# Side-chain swaps in an antibody Fv against a FeoA family protein

A loop proline sits at the heart of this site on a FeoA family protein, with aromatic rings from both antibody chains gathered around it. The structures and binding effects described here all come from prediction, not measurement.

Target: MRPEVIPLAMCPEGCEGIVVEVNGGMGLIRRLAELGFTKGARVRVLHSSPPGPVLVMVKGSRIALGRGVAMRVMISLQEVI

Starting Fv: VH: QVQLQESGPGLVKPSETLSLTCTVSGFSVTDGFRHWVRQAPGKGLEWLGVINKSGRTLYNTPFTSRLTISVDTSKNQFSLKLSSVTAADTAVYYCARSLNFPFDHWGQGTLVTVSS VL: EIVLTQSPDFQSVTPKEKVTITCRASQSIFRFLHWYQQKPDQSPKLLIKHASELASGIPSRFSGSGSGTDFTLTINSLEAEDAATYYCQQRFQKPVTFGQGTKLEIK

Here is the predicted structure of the unmutated complex.
Amino acid sequence: MRPEVIPLAMCPEGCEGIVVEVNGGMGLIRRLAELGFTKGARVRVLHSSPPGPVLVMVKGSRIALGRGVAMRVMISLQEVI
Amino acid sequence: QVQLQESGPGLVKPSETLSLTCTVSGFSVTDGFRHWVRQAPGKGLEWLGVINKSGRTLYNTPFTSRLTISVDTSKNQFSLKLSSVTAADTAVYYCARSLNFPFDHWGQGTLVTVSS
Amino acid sequence: EIVLTQSPDFQSVTPKEKVTITCRASQSIFRFLHWYQQKPDQSPKLLIKHASELASGIPSRFSGSGSGTDFTLTINSLEAEDAATYYCQQRFQKPVTFGQGTKLEIK
């Protein structure tokens, strides 16, 4: 296993990553997919200050996720400023 | 083989602009992220800012009005300009690189003294 | 911004002793904490990345541990060449910040 895969909730600000999977029931998976969180999607973390929500950019939209939901979105991490 | 080296004047007068260049070898100046850090005599490390692959910059808050970081790819160099200096800007200035979060290579540092 | 507070500020140590330096972050930074060694008149050198991973070429007497807000750098059998100032650094949130430093001297 070469890529580092971690929950979106644990990704540093300014990092970019590729969605690997979403851990949850079909309802959660479908709702996150509607927001753009599908396997292979590029996500950039704009702001993350625990315990608050995670603000991300995905498919050109700014999306705020609660930290519990963001723990279920698995990201292959890359550094970006 | 990766090396970074700072160069520039060691003495700058108050109110003038401090200007430094970091020459890189063993990697392209467009690889990774290019940072400037300083250390006042006897003090700790202070991050100044970074320039990314696309030329976008991020500066530490106290320096946003005075600091410019730029890249010259033809010379494999990146540069620091800090305007309106005072004695408080006297420090050893380091350039550094990051590829994956930590600063894995540092220049040797150059002392810049701000004095009349 | 995230404040990193190191402890102690200064420690006088005997060779072959175990030395522990701590770094506390003002909020969780998970594992995005790095340690640097700065010997007198030298530039900083990366020791530990991501809280616990030894950097290339670093002797195994150095180790790091912790996550979240509390982090530790350990030197298991101090050598004279380890006299230096040690800095922690966080890369979780902008701006990049360093701890104030811990200076180790040999008795």

Numbering runs sequentially along each chain, without an antibody scheme. Antibody residues are marked heavy or light, and unmarked residues belong to the target.

That proline, P12, initially touches heavy F101, light F32 and light F92. Light CDR3 hydrogen-bonds to neighbouring E13, while light CDR1 reaches S49 and P50 on a second loop. Each variant is compared with the template, the best design so far.

## Variant 1: light 32

Swapping F to W at light position 32 is expected to help greatly. The phenylalanine in this CDR1 position touches only P12. Tryptophan keeps that contact, reaches I6 and L77, and hydrogen-bonds to the M10 backbone. Its broader ring and NH donor probably explain the gain, and the swap enters the template.

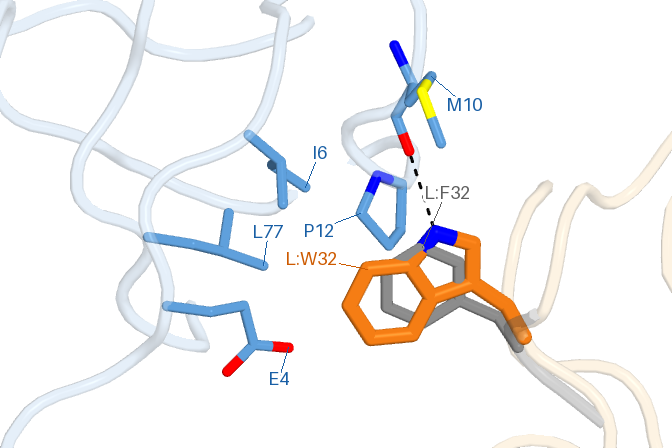
Light F to W at position 32 near target I6, M10, P12 and L77, with the old side chain gray, the new one orange and target residues blue. Throughout, dashed lines are the polar contacts of just the one model drawn; a bond that most other predictions lack is treated as absent in the text.

## Variant 2: heavy 56 and light 95

Together, R to D at heavy position 56 and P to L at light position 95 are expected to help. Heavy R56, in CDR2, lies near R44, so removing its positive charge may relieve repulsion. Neither new residue holds a lasting target contact. Elsewhere, heavy F101 gains V80 and light R91 bonds to the E13 backbone, while some heavy-chain contacts with E79 and I81 disappear. Neither swap can be credited alone, and both carry forward.

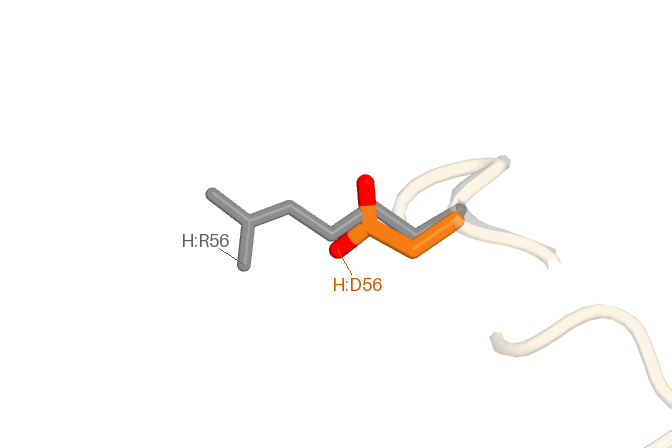
Heavy R to D at position 56, with the old binder laid onto the new pose and no target residue close enough to draw.

## Variant 3: heavy 33 and light 92

Pairing F to M at heavy position 33 with F to V at light position 92 is expected to hurt badly. Light F92 lies against C11, P12, S48 and P50 and shares a backbone hydrogen bond with E13; valine retains only P12. Heavy M33 keeps V80 and I81 and adds E79, but the pose shifts and heavy F101 loses its contacts. I suspect the missing light-chain ring, though the pair cannot prove it.

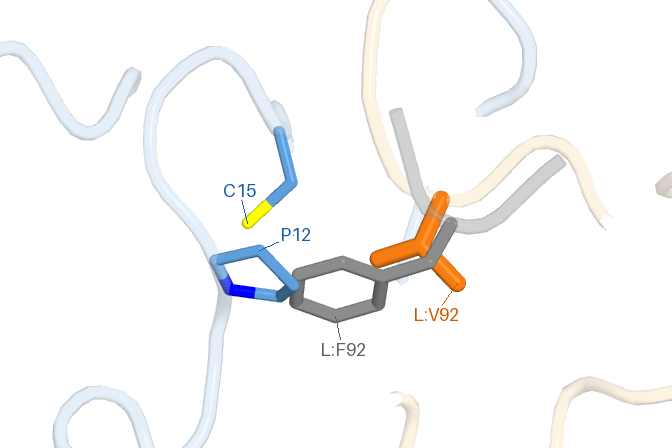
Light F to V at position 92 near target P12 and C15, with the old binder laid onto the new pose.

## Variant 4: light 93

Changing Q to R at light position 93 is expected to hurt. Glutamine rests against E13 and hydrogen-bonds to S49 and the S48 backbone. Arginine preserves all this and adds a salt bridge to E13, so the contacts do not explain the loss. Glutamine stays.

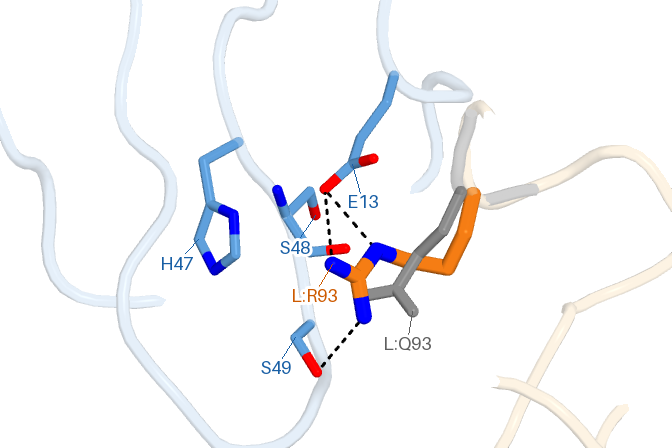
Light Q to R at position 93 among target E13, H47, S48 and S49.

## Variant 5: light 32

The swap of W to I at light position 32 is expected to hurt. Tryptophan bonds to the M10 backbone and touches P12 and L77, whereas isoleucine meets E4 and L77 in a different pose. Hydrophobicity alone seems a poor substitute for a flat ring with a donor.

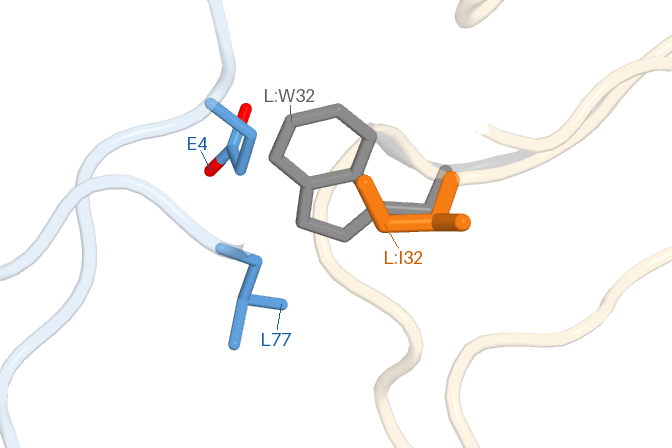
Light W to I at position 32 near target E4 and L77, with the old binder superimposed on the new pose.

## Variant 6: light 32

Taking W to F at light position 32 is expected to hurt considerably. The smaller ring holds P12 but gives up L77 and the M10 hydrogen bond, and light Q93 loses its bond to S49. This mirrors the first variant and suggests that aromatic character is only part of what tryptophan supplies.

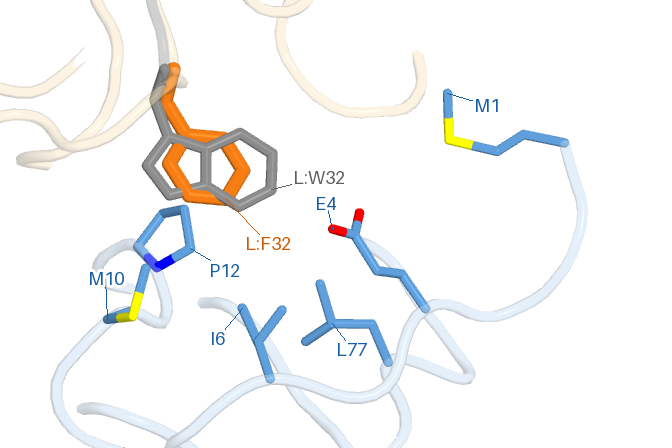
Light W to F at position 32 beside target I6, M10, P12 and L77.

## Variant 7: light 30

At light position 30, F to M is expected to hurt substantially. The CDR1 ring spans helical A9 and M10 and loop residue P50. Methionine keeps M10 and P50 but misses A9, and heavy F101 loses V80. A rigid ring probably bridges helix and loop better than a flexible chain.

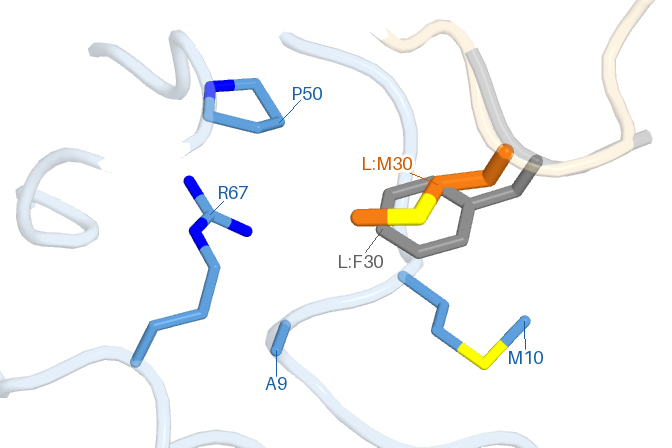
Light F to M at position 30 with target A9, M10, P50 and R67.

## Variant 8: heavy 100

Swapping N to K at heavy position 100 is expected to help. This CDR3 residue trades contact with M1 for V80, while light W32 lets go of L77. The lysine forms no salt bridge, so the benefit may come from its long hydrocarbon stem lying against the valine. It joins the template.

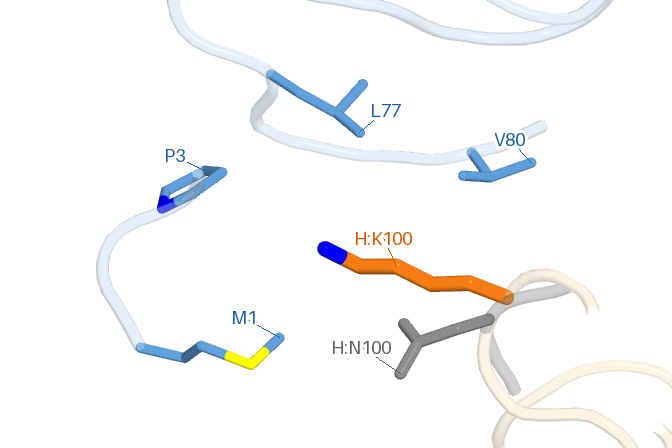
Heavy N to K at position 100 with target M1, P3, L77 and V80.

## Variant 9: light 28 and 91

Combining S to I at light position 28 with R to Y at light position 91 is expected to hurt sharply. Serine sits against P50, which isoleucine only grazes. Tyrosine loses arginine's hydrogen bond to the E13 backbone and merely brushes P12 and I81, while heavy F101 leaves C15. The lost bond is a plausible cause, but either swap could contribute.

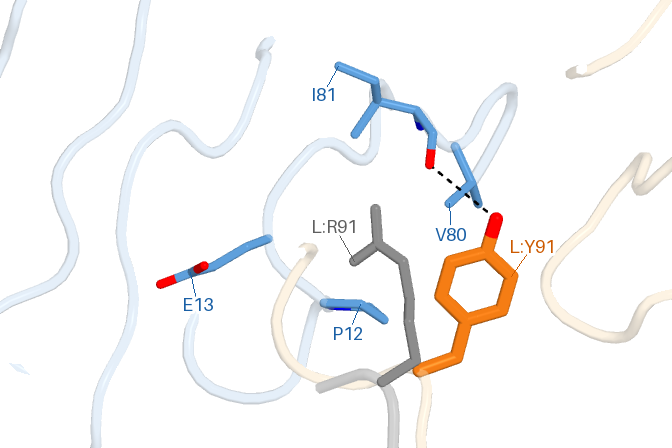
Light R to Y at position 91 near target P12, E13, V80 and I81.

## Variant 10: light 28

Going from S to R at light position 28 is expected to make little difference. Both residues contact P50, and the longer, charged chain finds no further partner. The position appears to have room to spare, and the template keeps serine.

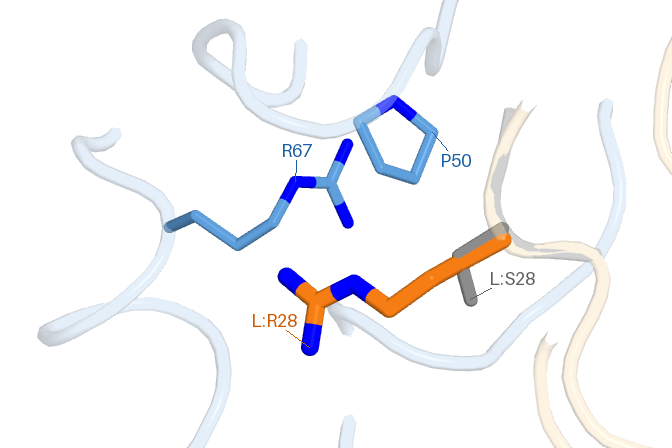
Light S to R at position 28 beside target P50 and R67.

## Variant 11: heavy 101 and light 30

Two swaps, F to H at heavy position 101 and F to M at light position 30, are expected to hurt severely. In the template, heavy F101 covers P12, C15 and V80, and light F30 covers A9, M10 and P50. The variant cannot be placed reliably, so its contacts are unknown. Since the light swap is already unfavorable alone, histidine's share remains uncertain.

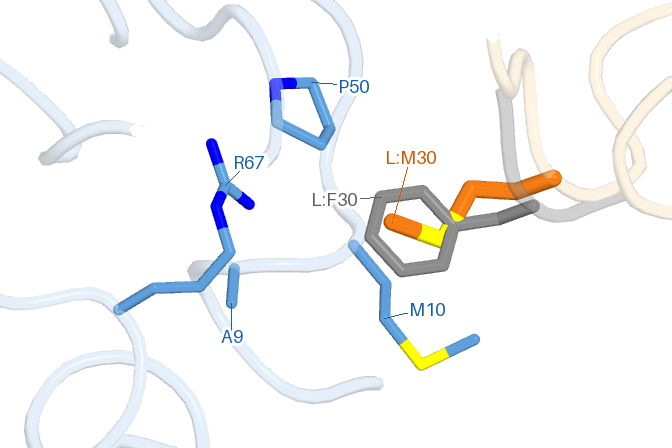
Light F to M at position 30, shown with target A9, M10, P50 and R67.

## Variant 12: light 32

On the template that now carries heavy K100, W to I at light position 32 is expected to hurt greatly. The pose again changes, and isoleucine touches only E4, giving up P12 and the M10 backbone bond. Tryptophan may help set the antibody's orientation.

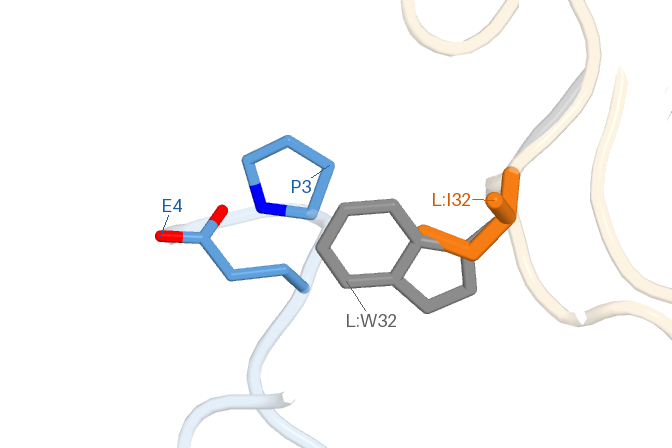
Light W to I at position 32 near target P3 and E4, with the old binder laid onto the new pose.

## Variant 13: light 91

Changing R to N at light position 91 is expected to hurt a great deal. Arginine bonds to the E13 backbone; the shorter asparagine instead touches I81 and bonds to its backbone. The heavy chain gains contacts with E16, V80 and I81, but heavy F101 loses P12 and C15, and heavy K100 loses V80. The new contacts apparently cannot compensate for those lost around the central loop.

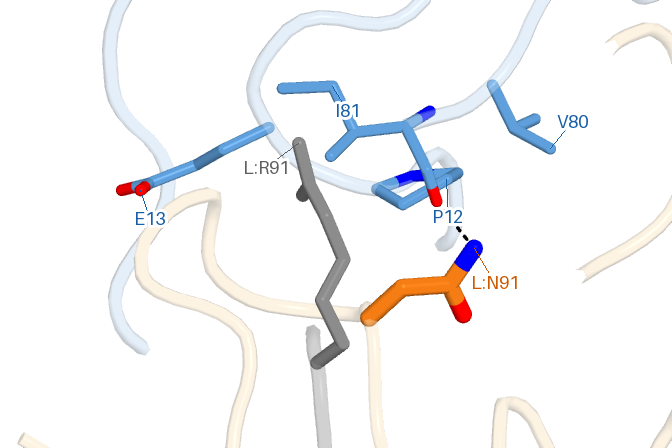
Light R to N at position 91 among target P12, E13, V80 and I81.

## Variant 14: light 93

The Q to D swap at light position 93 is expected to hurt markedly. Glutamine's contact with E13 and bond to the S48 backbone give way to a carboxylate close to E13. Light R91 and light K94 also lose their hydrogen bonds to that glutamate, consistent with repulsion disrupting the surrounding network.

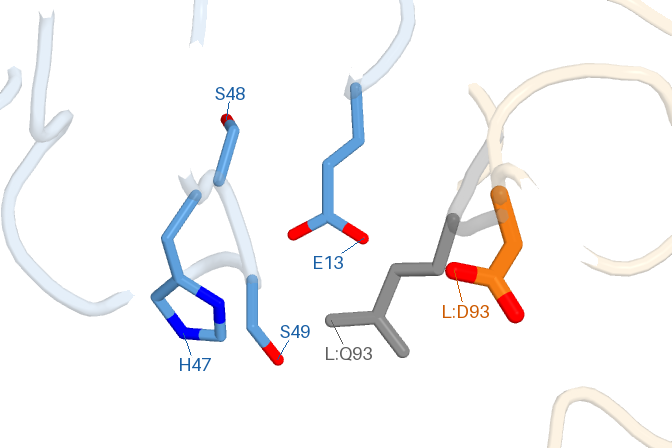
Light Q to D at position 93 with target E13, H47, S48 and S49.

## Variant 15: heavy 52 and light 92

Making N to F at heavy position 52 alongside F to H at light position 92 is expected to hurt badly. Heavy N52, in CDR2, only skims I81, whereas light F92 bridges the P12 and P50 loops. No trustworthy pose emerges for the variant. A more polar ring at the center could be responsible, as could the added heavy-chain bulk.

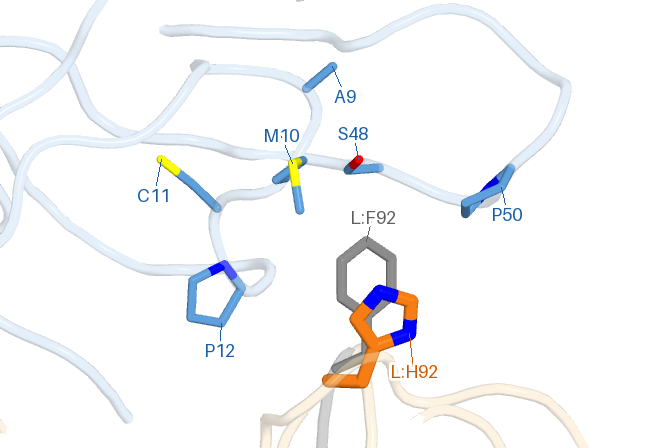
Light F to H at position 92 near target C11, P12, S48 and P50.

## The resulting design and the target's preferences

The best design is variant 8: VH: QVQLQESGPGLVKPSETLSLTCTVSGFSVTDGFRHWVRQAPGKGLEWLGVINKSGDTLYNTPFTSRLTISVDTSKNQFSLKLSSVTAADTAVYYCARSLKFPFDHWGQGTLVTVSS VL: EIVLTQSPDFQSVTPKEKVTITCRASQSIFRWLHWYQQKPDQSPKLLIKHASELASGIPSRFSGSGSGTDFTLTINSLEAEDAATYYCQQRFQKLVTFGQGTKLEIK

It carries light W32, light L95, heavy D56 and heavy K100. It is predicted to bind far better than the start, and its interface is modelled with confidence.

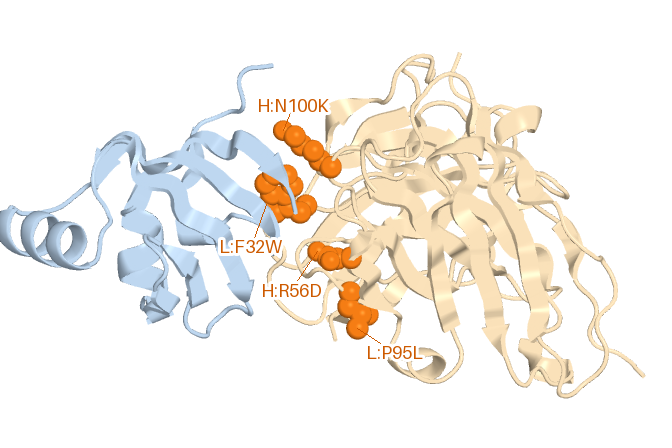
The final complex, with the target pale blue, the binder pale orange and side chains that differ from the start as orange spheres.

The predictions favor aromatic rings around P12 and P50. The clearest cases are light W32, with its bond to the M10 backbone, and light F30, spanning helix and loop. Light F92 and heavy F101 also look central, though they change only in paired swaps.

Around E13, the models prefer a long donor, arginine, at light 91 and neutral glutamine at light 93, supported by the backbone of light K94. Near the target's C terminus they favor lysine at heavy 100 against V80, with heavy F33 touching V80 and I81 and heavy K53 forming a salt bridge to E79. Light 28 tolerates serine or arginine.

The predictions argue against smaller side chains at light 32, methionine at light 30, asparagine at light 91 and possibly positive charge near R44. They also disfavor either charge at light 93, especially an acid facing E13.